Side-chain swaps in an antibody Fv against Death-on-curing protein

This site on the bacterial Death-on-curing protein presents a mixed chemical problem. Helices display arginines, acids and aliphatic side chains close together, beside a small polar loop and a short strand, so a binder has to accommodate charge, nonpolar surface and exposed backbone at once.

Target sequence: MMRTLTLDQVLRLHARVIGTSGGGAGLRDLGRLQSALAQPLASYDGQDLYPDLVSKAAALAFSLIQGHPFVDGNKRIGHAAMEVTLLLNGFEIDASVDEQERIILAVAAGETDHEAFSSWVRSVARPQAE

Starting design: VH: QVQLQQWGAGLLKPSETLSLTCAVYGGSLSGYFWSWIRQPPGKGLEWIGEIDSSGRTLYNPSLKSRVTMSVDTSKNQFSLKVSSVTAADTAVYFCARGGNGIRGMDVWGKGTTVTVSS VL: QSVLTQPPSASGTPGQRVSISCSGSSSNIKLTNVWWYQQLPGTAPKLLIFNDDKRPSGVPDRFSGSKSGTSASLAISGLRSEDEADYYCAADDLLTFTVVFGTGTKVTVL

The predicted pose of the binder on its target:
């Protein structure tokens, strides 16, 4: 069964990855956050738009980065939420910190579309070592 | 400077409910996570859970069914209840200002010794 | 339940360097920040290191932290008798959404 992050879990994750207890680190738009969390589960004509783990994790990251639901840390939460989604389901990213940062920045700048980003995630996702 | 003062009944019988309170002095509840941690005699530290000023909680899954935390913003306090205690719940219980994921737990109460008699 | 693994003990003579390892996993140490706590006998833990390698104000620079992959390390240089204590690593675990502590290391100054 594929495990996903809840709204509360994403809020907690955001607070922990940006390292702030106050102010402008909060939520900008609850509706945008809810839309981003719903995106991995989207369907069309009865068929999932994101049928597998990698595509769902990539959709979540992409939607958080592009949707800007938070005042700050939208790139970091998109990246972290993807990694945690993969870990919940037995996978991890096998790529350098620098490579991961470059691709996340490219998504944020609009230089990498969803399909290209999803292909990259698939190329670096590996079963978690025991 | 922020200081934590904690209190509660230290001697319980099996099946009773443990109830502890922690008061925050020199600071606000808002902007932080507030944690409870316990340490059985001669053993290591175990995180019980955390609560924020709006009352949102996260609990250690191994304890979740028996744990309730609450916050009272008017008194600047937060509390822990552990139901159906057994000897395994004998420990020193600490409250702490739980930081975000970067800063850790930077302010701790002095601890309350809780003994569950047989 | 996830736990971070530490050696049960470590020792040195005054002036020596002692290192304490902390082994975790991809769901905790690798993805999150590592904290270290010092616990003197009969007292509450005290934050010694946060954010992997940062010291709070008042912590001597002879305490240092590092992290690599799923492991972290605390080093105490210039060991002093007052450093005799229990030391715990800690981190968030993002699979369980909990804080996990290490098993603890008793440092003895010989």
């Amino acid at each position: 069964m594929m495990r996903t992050l809840t709204l509360d879990q994403v809020l907690r994750l955001h607070a922990r990855v940006i390292g702030t207890s106050g102010g402008g680190a909060g939520l900008r738009d609850l509706g945008r956050l809810q839309s981003a969390l719903a995106q991995p589960l989207a369907s069309y004509d009865g068929q999932d738009l994101y049928p597998d783990l990698v595509s769902k994790a990539a959709a979540l990251a992409f939607s958080l980065i592009q949707g800007h639901p938070f005042v700050d840390g939208n790139k970091r939460i998109g990246h972290a939420a993807m990694e945690v989604t993969l870990l919940l389901n037995g996978f991890e990213i096998d790529a350098s910190v620098d490579e991961q940062e470059r691709i996340i920045l490219a998504v944020a700048a609009g230089e990498t579309d969803h399909e290209a980003f999803s292909s990259w995630v698939r190329s670096v996702a590996r079963p978690q070592a025991e | 400077q922020v200081q934590l003062q904690q209190w509660g009944a230290g001697l319980l019988k099996p099946s009773e409910t443990l109830s502890l309170t922690c008061a925050v002095y020199g600071g606000s509840l808002s902007g932080y996570f507030w944690s409870w941690i316990r340490q059985p005699p001669g053993k290591g530290l175990e995180w019980i859970g955390e609560i924020d000023s709006s009352g949102r909680t996260l609990y250690n899954p191994s304890l979740k069914s028996r744990v309730t935390m609450s916050v009272d913003t008017s008194k600047n306090q937060f509390s822990l209840k552990v139901s159906s205690v057994t000897a395994a719940d004998t420990a020193v219980y600490f409250c702490a200002r739980g930081g975000n994921g970067i800063r850790g737990m930077d302010v701790w109460g002095k601890g309350t010794t809780v003994t569950v008699s047989s | 339940q996830s736990v971070l693994t530490q050696p049960p003990s470590a020792s040195g003579t005054p002036g020596q360097r002692v290192s304490i390892s902390c082994s975790g996993s991809s769901s905790n140490i690798k993805l999150t920040n590592v904290w270290w706590y010092q616990q003197l006998p009969g007292t509450a833990p005290k934050l010694l290191i946060f954010n992997d390698d940062k010291r709070p104000s008042g912590v001597p620079d002879r305490f240092s932290g590092s992290k690599s992959g799923t492991s972290a390390s605390l080093a105490i240089s210039g060991l002093r008798s007052e450093d005799e204590a229990d030391y715990y690593c800690a981190a968030d675990d993002l699979l369980t959404f909990t804080v996990v502590f290490g098993t603890g290391t008793k440092v003895t100054v010989l």

All structures here are predicted, and the binding outcomes are computed from them rather than measured. Numbering is sequential along each chain. Binder residues are marked heavy or light, and unmarked residues belong to the target.

1. Light L31→G with light L95→F appears strongly detrimental to predicted binding. In the starting design both leucines lie against L87, and light L95 also meets L88. The variant cannot be placed reliably on the target. Glycine may leave a gap at this nonpolar patch and phenylalanine may crowd it, but their effects cannot be separated.

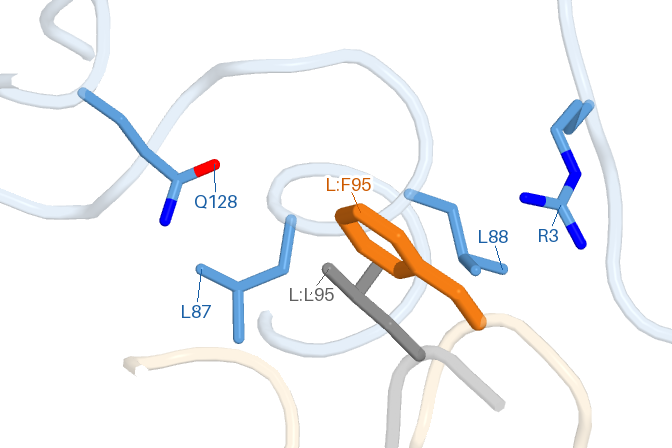
Light L95→F is shown with L87 and L88, the old side chain in gray, the new one in orange and target residues in blue. Dashes in these pictures mark polar contacts in a single prediction; the discussion ignores those that don't recur across predictions.

2. The predicted binding verdict for heavy F33→E is worsened. The ring rests against R12 and A15, whereas the glutamate only grazes A15 and T20 and forms no salt bridge with R12. The swap probably gives up useful packing with no electrostatic return.

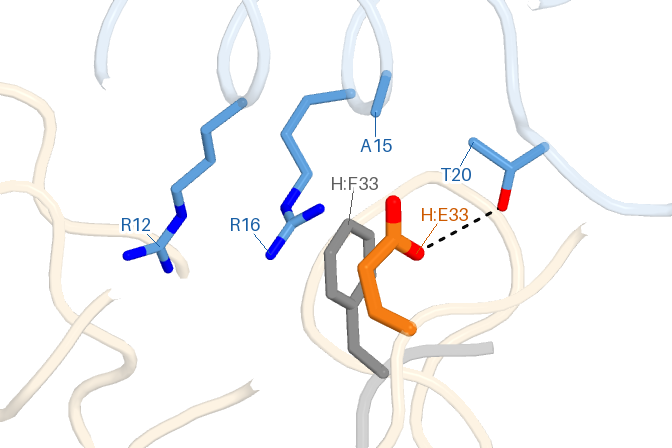
Heavy F33→E is shown with R12, A15, R16 and T20.

3. Heavy N100→T gives a predicted affinity loss. Asparagine hydrogen-bonds to the G19 backbone and lies against G19 and T20, while threonine contacts R12 instead. A side chain branched so near the backbone may hold CDR-H3 in a shape less suited to the target loop.

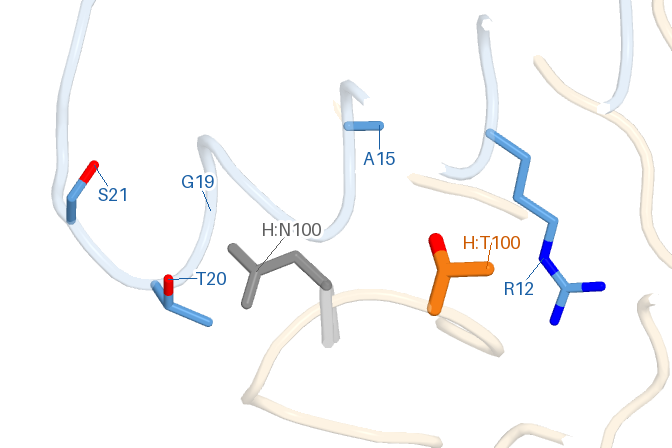
Heavy N100→T is shown with R12, G19 and T20.

4. If the binder acquires light L95→K, the complex is expected to be less stable. Lysine keeps the L87 contact and makes a backbone hydrogen bond to R3, but gives up L88. The binder shifts: heavy R56 reaches L11 and light N33 hydrogen-bonds to T20, while heavy E50 loses its salt bridge with R16 and light L94 leaves L13. A charged tip probably suits these target leucines poorly.

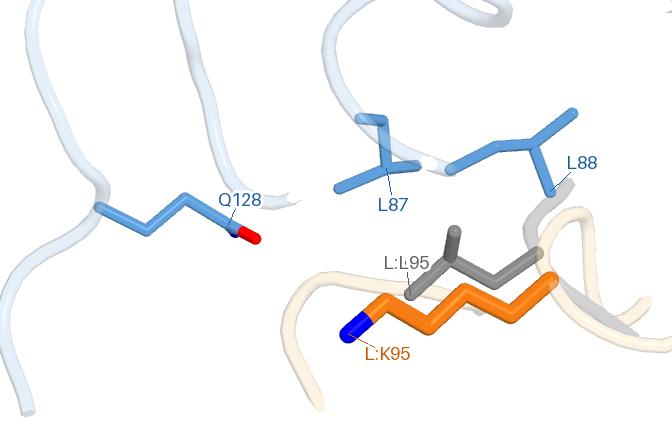
Light L95→K is shown with L87, L88 and Q128.

5. Heavy E50→Q with heavy I102→S appears strongly detrimental to modelled binding. Beforehand, the glutamate forms salt bridges with R12 and R16, and the isoleucine covers G19. Afterwards, no dependable binding geometry emerges. Neutralizing a partner of the arginines is a plausible cause, although the lost nonpolar bulk may also matter.

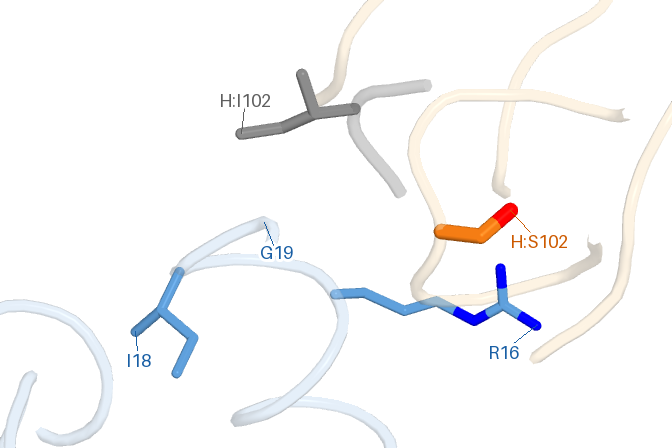
Heavy I102→S is shown with R16, I18 and G19, the variant laid onto the earlier design's pose.

6. For heavy G99→D with light L94→I, the computed verdict is worsened binding. The glycine brushes R16, but the aspartate finds no consistent partner. Isoleucine retains leucine's contact with V84 and loses L13. As the binder shifts, heavy R56 meets L11, heavy I102 meets T20 and light D92 pairs with R12, while heavy E50 separates from R16. That salt bridge also breaks in round 4, suggesting that its loss contributes.

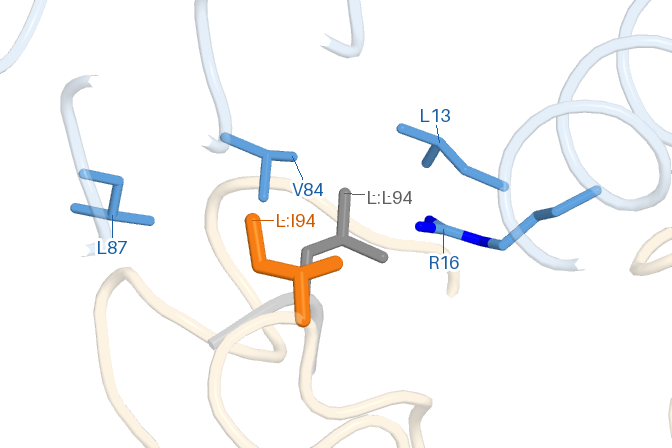
Light L94→I is shown with L13, R16, V84 and L87.

7. Heavy G31→H with light D92→E gives a large predicted affinity loss. The glycine sits at the edge of S21 and G22, and the aspartate forms a salt bridge with R16. The variant's placement is too uncertain to assign contacts. Histidine may crowd the loop, or the longer acid may misplace its charge.

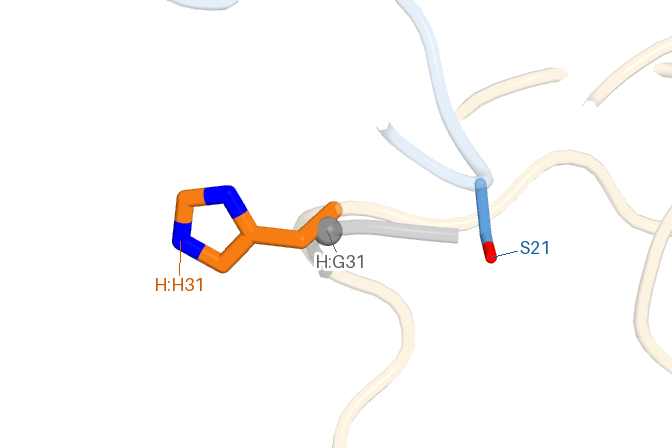
Heavy G31→H is shown with S21.

8. With heavy L58→D and heavy N100→G, the complex is expected to be more stable. Aspartate replaces simple packing against R12 with salt bridges to R12 and R16. Glycine gives up asparagine's contacts with G19 and T20 and only skims R16. Elsewhere, heavy F33 gains T20, light F97 gains packing and a backbone hydrogen bond with R16, and light L94 loses V84. Charge pairing and a more pliable loop could each help, but neither swap is tested alone. Both are carried forward, and this variant replaces the start as the best design so far.

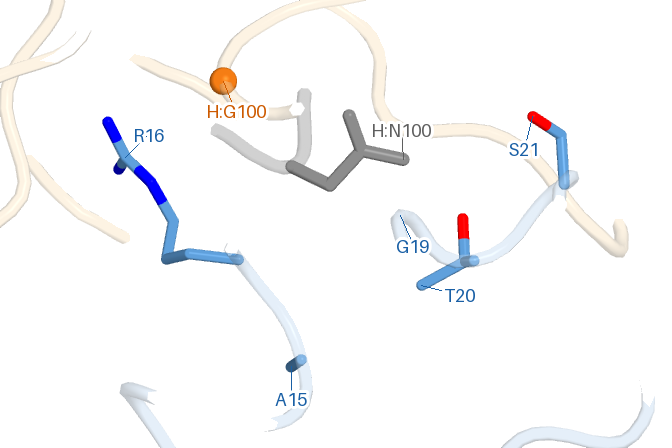
Heavy N100→G is shown with R16, G19 and T20.

9. Heavy R56→N appears detrimental to predicted binding. In the best design so far, this arginine lies near the like charge of R12, while asparagine makes no lasting target contact. Relieving repulsion would ordinarily help, so these contacts do not explain the result.

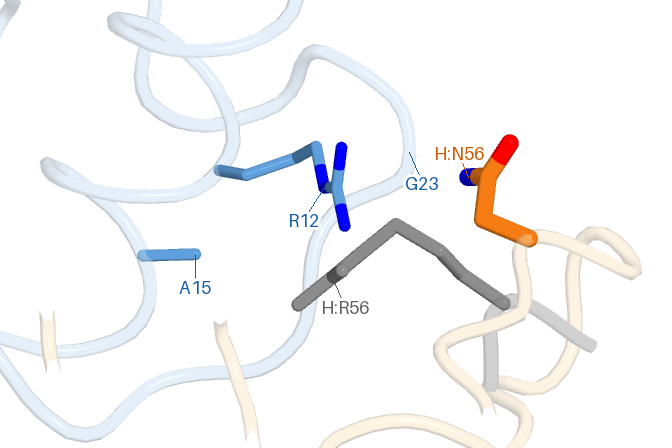
Heavy R56→N is shown with R12, A15 and G23.

10. The predicted binding verdict for heavy Y32→A is steady. Tyrosine and alanine both make only marginal contact with S21, so the ring probably contributes little to the interface. The swap is not retained.

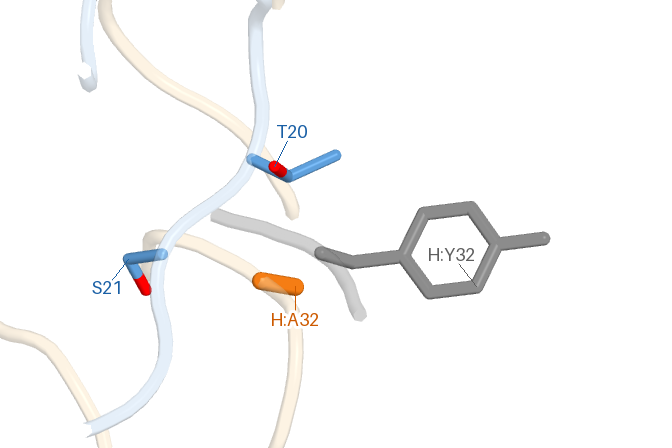
Heavy Y32→A is shown with T20 and S21.

11. Heavy G101→Y with light S26→I gives a large predicted affinity loss. Where glycine only grazes R16, tyrosine lies against R16 and V17 and hydrogen-bonds to R76. Isoleucine exchanges serine's hydrogen bond to E92 for packing against L87 and E92, and light L94 regains V84. The added contacts do not account for the loss. Covering an acid with a nonpolar group may be costly, as may fitting a rigid ring into CDR-H3.

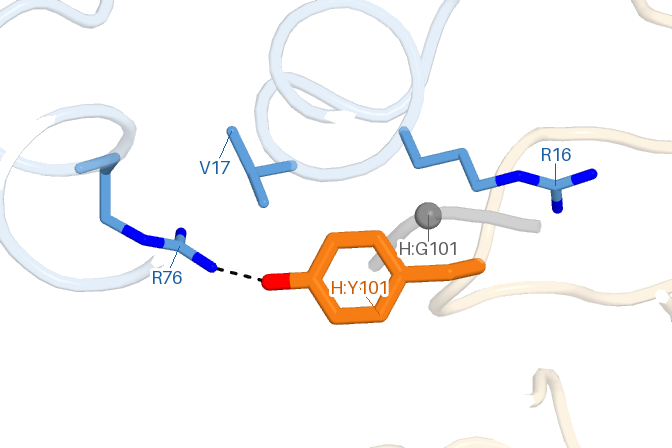
Heavy G101→Y is shown with R16, V17 and R76.

12. If the binder acquires light S26→D and light F97→G, the complex is expected to be far less stable. The serine hydrogen-bonds to E92, and the phenylalanine spans R12, L13 and R16, with a backbone hydrogen bond to R16. No reliable arrangement is found for the variant. Repulsion from E92 and removal of a broad packing surface are both plausible causes.

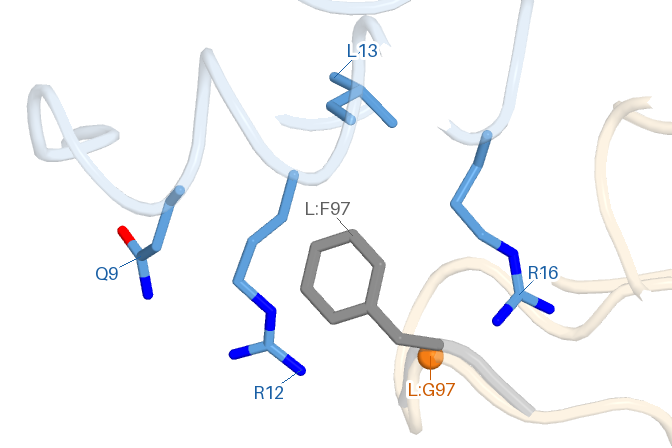
Light F97→G is shown with Q9, R12, L13 and R16, the variant laid onto the earlier design's pose.

13. Heavy G31→L with light F97→Y appears detrimental to modelled binding. Glycine lightly touches T20 and S21, and leucine only T20. Tyrosine preserves the phenylalanine's contacts and adds a hydrogen bond to the Q9 backbone, but heavy F33 loses T20. Bulk at heavy position 31 may disturb the fit against the loop, consistent with round 7, although a cost from the new hydroxyl cannot be excluded.

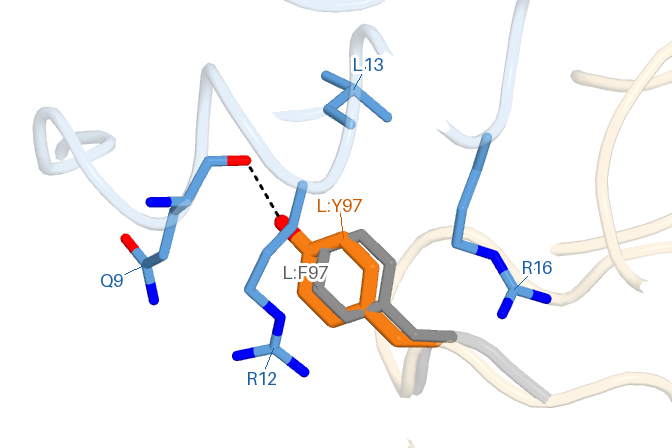
Light F97→Y is shown with Q9, R12, L13 and R16.

14. For heavy G101→Q, the predicted verdict is greatly improved binding. A glancing contact with R16 gives way to a main-chain hydrogen bond with the backbone of G19. Heavy G100 gains the same kind of bond to G19, and heavy R103 settles against R16 despite their like charges. Because the new hydrogen bonds involve backbone atoms, glutamine probably acts by favoring a suitable CDR-H3 conformation. The swap is retained.

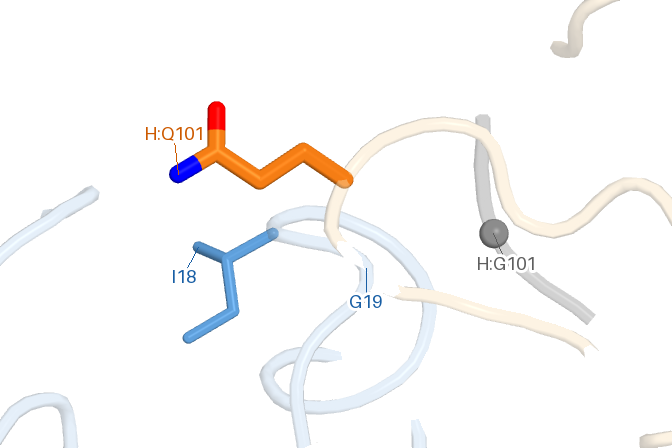
Heavy G101→Q is shown with I18 and G19, the earlier binder laid onto the variant's pose.

The best design overall comes from round 14 and carries heavy L58→D, heavy N100→G and heavy G101→Q. Its predicted binding is far better than that of the start, and its interface is modelled with confidence.

Final design: VH: QVQLQQWGAGLLKPSETLSLTCAVYGGSLSGYFWSWIRQPPGKGLEWIGEIDSSGRTDYNPSLKSRVTMSVDTSKNQFSLKVSSVTAADTAVYFCARGGGQIRGMDVWGKGTTVTVSS VL: QSVLTQPPSASGTPGQRVSISCSGSSSNIKLTNVWWYQQLPGTAPKLLIFNDDKRPSGVPDRFSGSKSGTSASLAISGLRSEDEADYYCAADDLLTFTVVFGTGTKVTVL

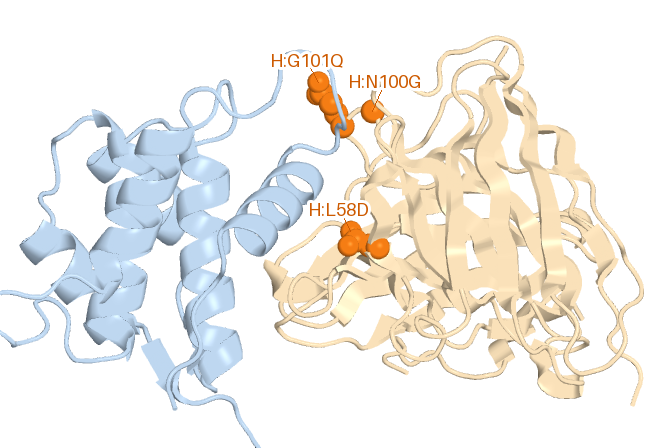
The whole final complex is shown with the target in pale blue, the binder in pale orange and side chains that differ from the start as orange spheres.

The predictions favor acids positioned to pair with the target's arginines: heavy D58 with R12 and R16, and heavy E50 and light D92 with R16. Aromatic packing from heavy F33 and light F97 flanks these pairs, while light L31, light L94 and light L95 cover the aliphatic surface of L13, V84, L87 and L88. The target's acids take polar or basic partners, with light S26 and light K30 at E92 and heavy R56, in the final model, at D8. At G19, the predictions favor backbone pairing through heavy G100 and heavy Q101.

Single swaps argue against an acid at heavy 33, asparagine at heavy 56, threonine at heavy 100 and lysine at light 95. Paired swaps argue, less certainly, against bulk at heavy 31, neutralizing heavy E50, lengthening light D92, replacing the hydroxyl of light S26, and stripping the side chain from light L31 or light F97.